A surface made largely of loops, with charged and greasy side chains lying close together, poses an awkward chemical problem: a binder must cover the nonpolar groups without stranding the charges away from water. Such a site on the endolytic peptidoglycan transglycosylase RlpA was the target of a 90-residue helical minibinder. All structures and binding effects described here were computed, and would need confirmation by experiment.

Target sequence: MLNIRRITFTAATIAACSIIAPLQANAANGCGGASWYALSSKTASGERMNAANLTAAHRSLRFGTKVKVTNARNGKAVVVRINDRGPFIKGRVLDLSKAAAKNIGMISSGTAKVCYEIVKAD

Starting binder sequence: LKKYSLEELEKMSLQELLVVILSLLAGEEYSNELFKSEDEVFKEIVRVYEEYKNYFDRAMEEFVLNLKKNPSAFDKEDYIAFIEYLFEKQ

Backbone model:
Amino acid sequence: MLNIRRITFTAATIAACSIIAPLQANAANGCGGASWYALSSKTASGERMNAANLTAAHRSLRFGTKVKVTNARNGKAVVVRINDRGPFIKGRVLDLSKAAAKNIGMISSGTAKVCYEIVKAD
Amino acid sequence: LKKYSLEELEKMSLQELLVVILSLLAGEEYSNELFKSEDEVFKEIVRVYEEYKNYFDRAMEEFVLNLKKNPSAFDKEDYIAFIEYLFEKQ
Repeated sequence: MLNIRRITFTAATIAACSIIAPLQANAANGCGGASWYALSSKTASGERMNAANLTAAHRSLRFGTKVKVTNARNGKAVVVRINDRGPFIKGRVLDLSKAAAKNIGMISSGTAKVCYEIVKAD
Repeated sequence: LKKYSLEELEKMSLQELLVVILSLLAGEEYSNELFKSEDEVFKEIVRVYEEYKNYFDRAMEEFVLNLKKNPSAFDKEDYIAFIEYLFEKQ
């Protein structure tokens, strides 16, 4: 007569609401090709190129914006600061400093498919 | 130099957009009628880069070198984005 525990334990209802979207809610702000810096010249922000700094170029993100860049092939990630503009070429979303490219294992390939998301500044 | 709105740029042909790029890089107005093809504009952009490369930043140098290597790697949105960057620099 008292099977209340069996009826109330349809766990599918409780778990489905919490889990349905968390990985999709973590969708990147953008994905595409990345390369790393082959040129030594002044950046668009006025900073000098420094291959040892964790920096990147983006078409439109404000200078100083931090983004987490993930290499889609190997899952390695690095946080970079936007200090430059470009790339202005189809299918490319970022150009990385040499240090950033090394951190995500793309030096020898020269290019990688990446996804990035803006990291909130504190 | 003449500054175009995004709406005006979107109406331009690829060759017209390249002439806008050339004018901004060279610091002087070029007419589209001077050129018979996109290839002629590409060659002039490369010539301007070689002559004035000390005034090019990394983004400008990379654009020209990529254009020289493979012009077909660009579409209209890429040209417009670079033009908007060049306007910001003025």

In the starting model, binder helices 4 and 5 and the loop between them lay against a target loop bearing Asp84, Arg85, Phe88, Ile89 and Lys90. The target's Tyr37 and Asp95, both on strands, also formed part of the site. Each mutant was compared with its parent, the best design up to that point, and a mutation was carried forward only if it improved predicted binding.

## Mutant 1: D78P

Binder Asp78, in helix 5, formed a salt bridge with target Arg59, rested against Phe88 and Ile89, and hydrogen-bonded to the Lys90 backbone. In the calculations, D78P appeared to be neutral, and the parent was kept.

Proline touched only target Lys90. Binder Ala73 lost its hold on target Ile89 and Lys90, and binder Phe74 left Phe88, but binder Asp75 and Glu77 formed salt bridges with target Lys90 and Arg59, respectively. These gains may have offset the losses.

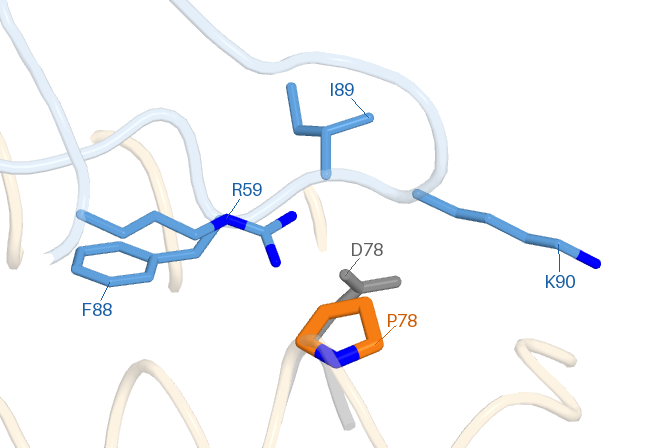
D78P, with the old side chain in gray, the new one in orange, and target Arg59, Phe88, Ile89 and Lys90 in blue. In every panel, a dashed line is a polar contact in that particular model; the text follows the consensus of the predictions, so the two can differ.

## Mutant 2: F82W

Binder Phe82, in helix 5, lay against target Phe88. Bearing the F82W mutation, the binder was predicted to bind far less strongly. It could no longer be placed reliably on the target, so no new contacts could be assigned. The larger indole ring may not have fitted the available space.

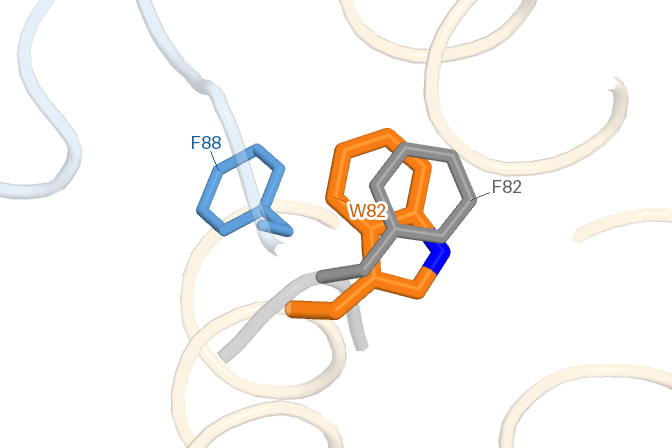
The site of F82W beside target Phe88.

## Mutant 3: F82H

F82H replaced the same partner of target Phe88 with a smaller, more polar ring. The computed verdict was greatly worsened binding, again without a dependable model of the complex. Histidine probably made a poor substitute for phenylalanine's hydrophobic surface, suggesting that aromatic character alone was not enough.

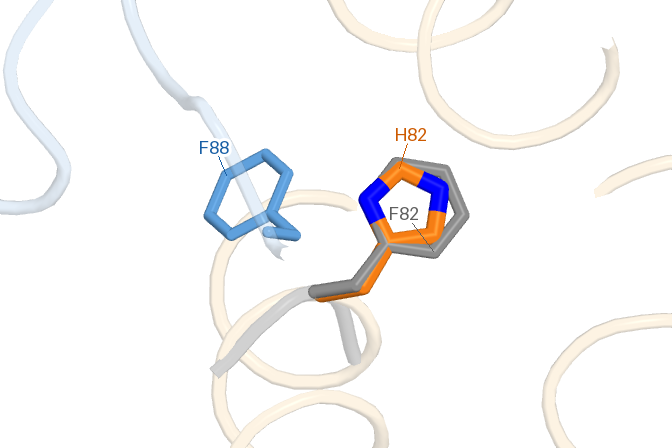
The site of F82H beside target Phe88.

## Mutant 4: A73L

Binder Ala73, in the loop between helices 4 and 5, touched target Ile89 and shared a backbone hydrogen bond with Lys90. The predicted consequence of A73L was strengthened binding, and this mutant became the parent.

Leucine kept both interactions, while binder Ser72 gained a backbone hydrogen bond to target Lys90 and binder Asp75 settled against that lysine. The larger aliphatic side chain probably covered Ile89 better and helped to seat the loop.

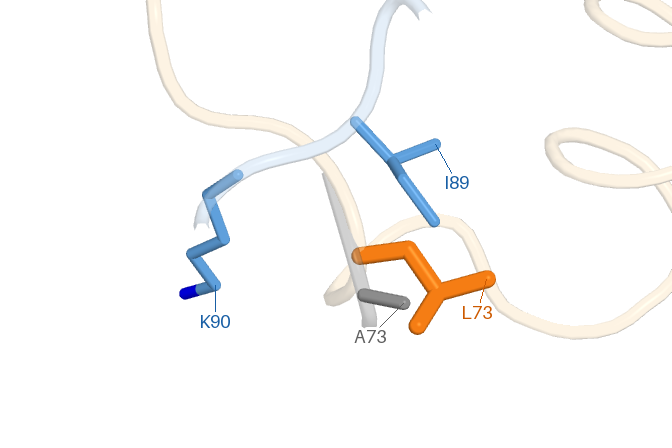
A73L with target Ile89 and Lys90.

## Mutant 5: F82M

F82M exchanged the binder ring facing target Phe88 for a flexible thioether chain. This mutant underperformed its parent in modelled binding. Methionine still reached Phe88, but binder Arg58 lost its hydrogen bond to the backbone of target Arg85. Together with the tryptophan and histidine results, this suggested that both hydrophobicity and shape mattered here.

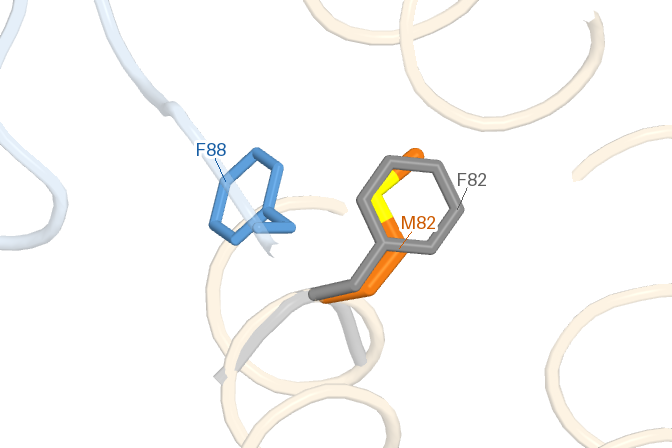
F82M with target Phe88.

## Mutant 6: E88Q

In the parent, binder Glu88 in helix 5 formed a salt bridge with target Arg85. According to the prediction, E88Q compromised binding.

Glutamine made no lasting contact with the target, and binder Ala59 also parted from Arg85. Binder Arg58 gained packing against target Asp84, and binder Glu61 a hydrogen bond to target Ser41. Because glutamine is nearly the same size as glutamate, the missing charge was the likeliest cause of the decline.

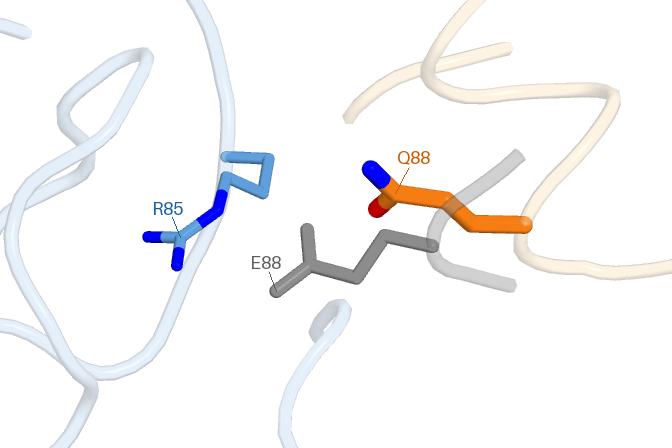
E88Q with target Arg85.

## Mutant 7: R58Y

Binder Arg58, in helix 4, lay against target Tyr37, formed salt bridges with Asp84 and Asp95, and hydrogen-bonded to the Arg85 backbone. With R58Y, the binder was expected to bind far more weakly.

Tyrosine still met target Tyr37 and shared a backbone hydrogen bond with Lys42, but the salt bridges and the bond to Arg85 were gone. A neutral ring presumably could not replace a guanidinium group beside these carboxylates.

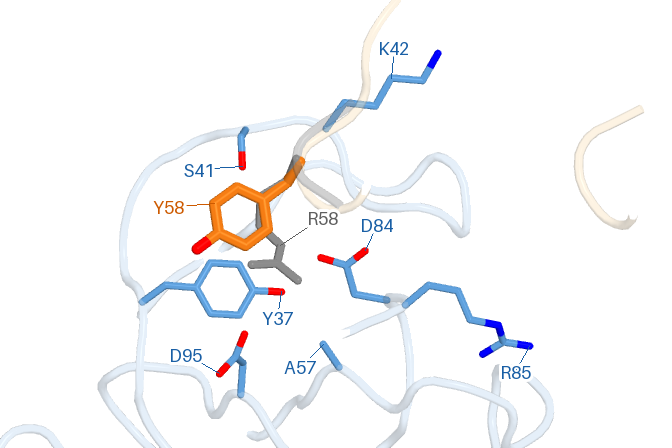
R58Y among target residues including Tyr37, Lys42, Asp84, Arg85 and Asp95.

## Mutant 8: N70D

Binder Asn70, in the loop after helix 4, had no persistent contact with the target. For N70D, the computed verdict was improved binding, and the mutation joined A73L in the parent.

Aspartate made no persistent contact either, so the contacts did not explain the gain. A steadier loop or long-range attraction to the site's basic residues remained a conjecture.

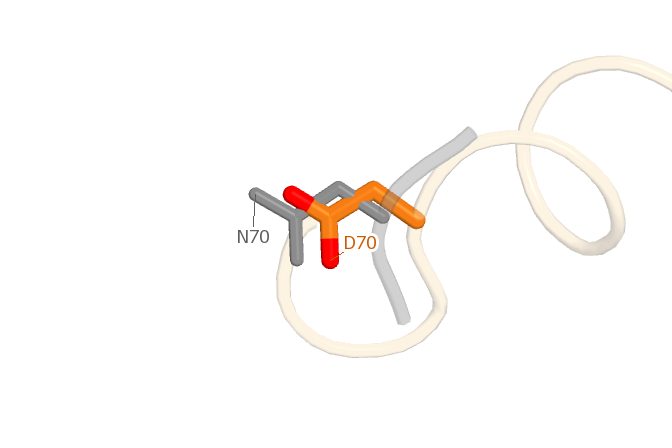
N70D, with no target residue near enough to be drawn.

## Mutant 9: L73F

Binder Leu73 touched target Ile89 and hydrogen-bonded to Lys90 through the backbone. The modelled consequence of L73F was greatly weakened binding.

The hydrogen bond survived, but the Ile89 contact was lost and the binder shifted on the target, with binder Glu62 gaining a salt bridge to target Arg92. The rigid ring was probably too bulky for a place that suited leucine.

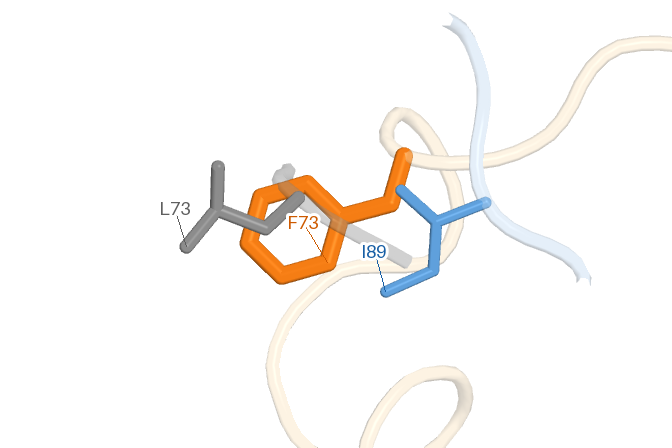
L73F with target Ile89.

## Mutant 10: N66L

Binder Asn66, in helix 4, also rested against target Ile89. The binder carrying N66L fell far short of its parent in predicted binding.

Leucine kept that contact, and binder Phe63 reached target Phe88, but binder Ser72 and Leu73 both lost their backbone hydrogen bonds to target Lys90. The asparagine amide may have supported the loop in a way that a hydrocarbon could not.

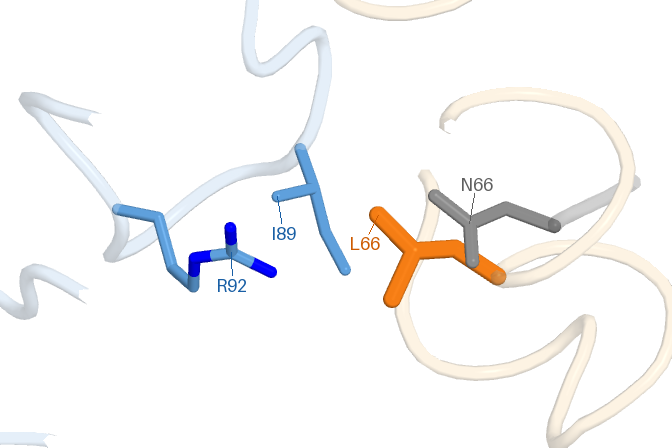
N66L with target Ile89 and Arg92.

## Mutant 11: F74Q

The binder's loop residue Phe74 lay against target Phe88 and Ile89. In the calculations, F74Q appeared to leave binding about the same, and it was not carried forward.

Glutamine only grazed target Phe88, Ile89 and Lys90, and binder Leu73 lost contact with Ile89. The contacts did not explain why these losses were tolerated.

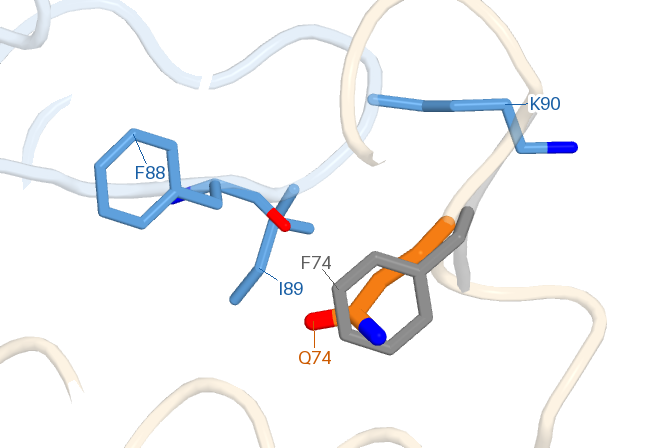
F74Q with target Phe88, Ile89 and Lys90.

## Mutant 12: A59D

Binder Ala59, in helix 4, sat against target Arg85. Bearing A59D, the binder was predicted to bind much less strongly, and no trustworthy bound arrangement emerged. Although aspartate can pair with arginine, this position may have been too confined for a carboxylate, which is costly to remove from water and could also have been repelled by target Asp84.

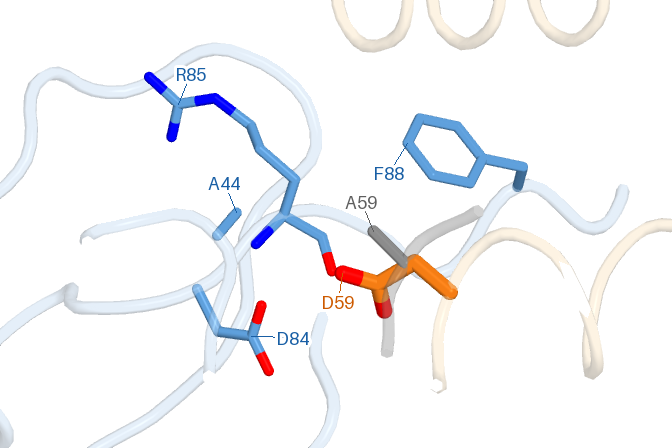
The site of A59D with target Ala44, Asp84, Arg85 and Phe88.

## Mutant 13: A59I

A59I replaced the same methyl group beside target Arg85 with a branched hydrocarbon. The computed verdict was worsened binding.

Isoleucine touched target Phe88 as well as Arg85, but binder Arg58 lost target Tyr37 and Asp95, and binder Tyr85 lost target Ala44. The added bulk probably displaced these neighbours, consistent with a position that had little room to spare.

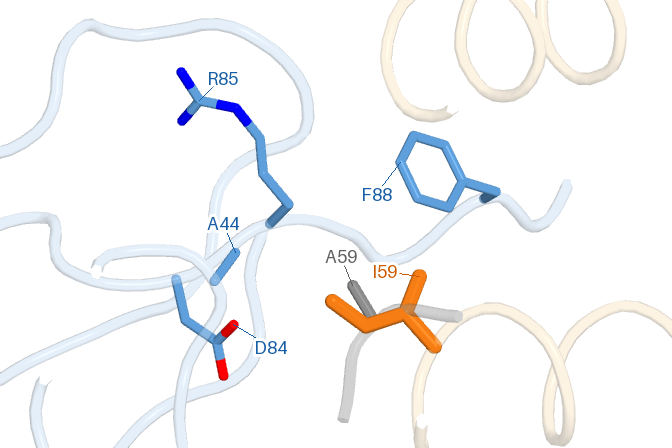
A59I with target Ala44, Asp84, Arg85 and Phe88.

## Mutant 14: D57Y

Binder Asp57, in the loop before helix 4, only brushed target Lys42 and Ala44. The predicted consequence of D57Y was a large loss of binding.

Tyrosine lay against target Lys42 and Thr43. Binder Arg58 gained packing with target Asp84, and binder Glu61 and Lys89 hydrogen-bonded to target Ser41 and the Ala44 backbone, respectively. However, binder Ala59 left target Arg85 and binder Tyr85 left Ala44, so accommodating the ring may have disturbed more valuable packing than it added.

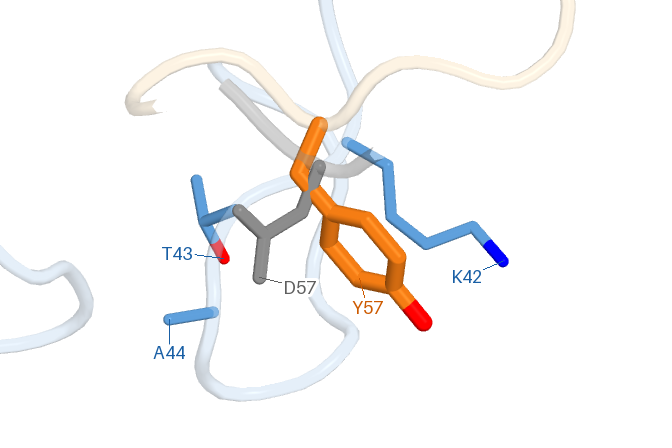
D57Y with target Lys42, Thr43 and Ala44.

## Mutant 15: D78G

In the parent, binder Asp78 still paired with target Arg59, touched Phe88, Ile89 and Lys90, and hydrogen-bonded to the Lys90 backbone. The binder carrying D78G outperformed its parent in modelled binding and replaced it.

Glycine made only glancing contact with target Arg59 and Phe88, while binder Phe63 came against Phe88. Aspartate's polar bonds may not have repaid the cost of burying its charge, and its removal may have allowed closer nonpolar packing. Proline had also removed the charge, in an earlier parent, but its rigid ring perhaps cancelled the benefit.

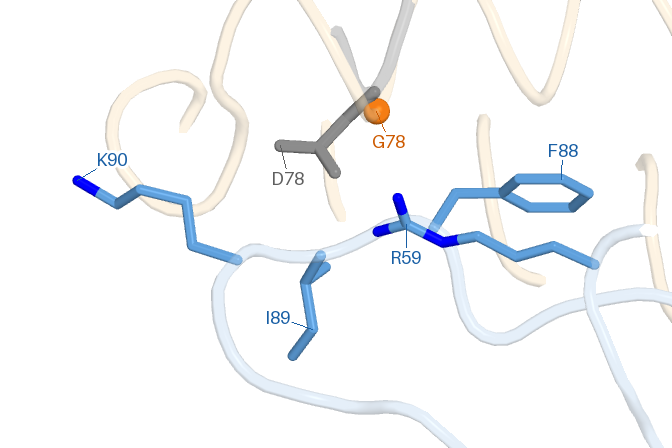
D78G with target Arg59, Phe88, Ile89 and Lys90.

## Mutant 16: L73A

L73A restored the starting residue where binder Leu73 touched target Ile89 and bonded to the Lys90 backbone. By the calculations, the reversion compromised binding. Alanine kept both interactions, so the pattern of contacts did not account for the difference, although a methyl group presumably covered less of Ile89.

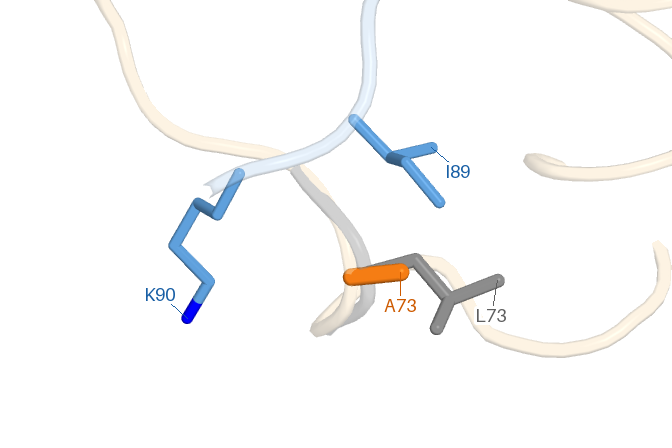
L73A with target Ile89 and Lys90.

## Mutant 17: D57M

Binder Asp57 now lay at the fringe of target Lys42, Thr43 and Ala44. With D57M, the binder was expected to bind less strongly. Methionine skimmed the same residues, leaving no explanation in the contacts. Since tyrosine had also fared poorly, aspartate may have contributed by attracting target Lys42 or by capping the start of binder helix 4.

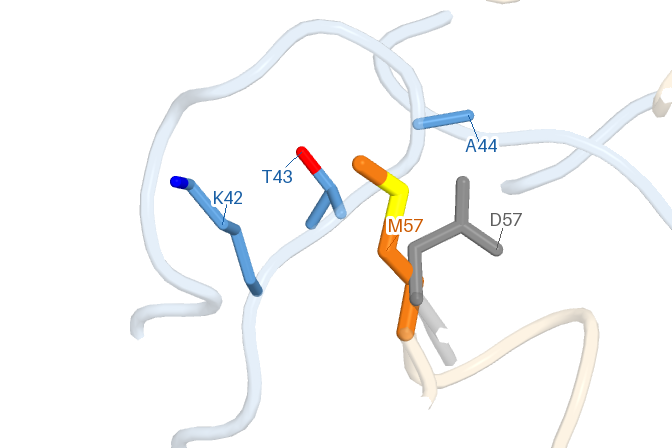
D57M with target Lys42, Thr43 and Ala44.

## The resulting design

The best design combined N70D, A73L and D78G. Its predicted binding was far better than that of the starting binder, and its interface was modelled with confidence.

Final binder sequence: LKKYSLEELEKMSLQELLVVILSLLAGEEYSNELFKSEDEVFKEIVRVYEEYKNYFDRAMEEFVLNLKKDPSLFDKEGYIAFIEYLFEKQ

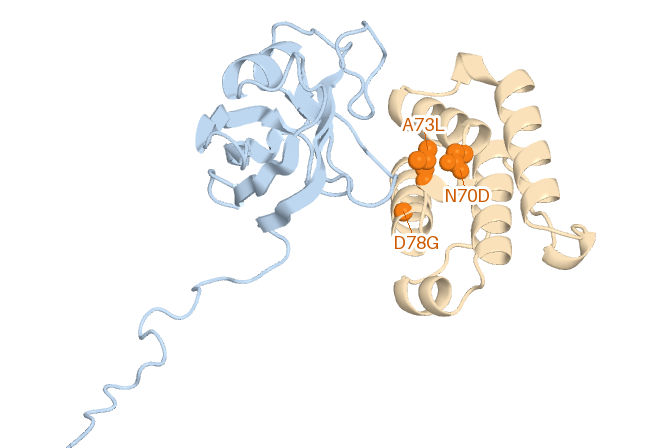
The whole final complex, with the target in pale blue, the binder in pale orange, and the side chains that differ from the start as orange spheres.

The predictions favored a binder that joined a charged anchor to closely fitted nonpolar packing. The anchor was binder Arg58, paired with target Asp84 and Asp95, and it was supported by an acid at binder position 88 facing target Arg85. The packing called for phenylalanine at position 82 against target Phe88, a medium-sized aliphatic residue such as leucine at 73 against target Ile89, and a small alanine at 59. Binder Phe63 and Tyr85 also met target Phe88 but were never varied, whereas Phe74 tolerated glutamine.

Around this core, the models preferred aspartate at binder positions 57 and 70, asparagine at 66 and glycine at 78, with the binder's loop backbone bonded to target Lys90. The changes to avoid were neutralizing 58 or 88, enlarging 59, altering the ring at 82, placing a bulky ring at 73, and making 57 or 66 hydrophobic. Added contacts often accompanied weaker predicted binding when existing ones were displaced, so each side chain was best judged by its effect on its neighbours as well as by what it touched.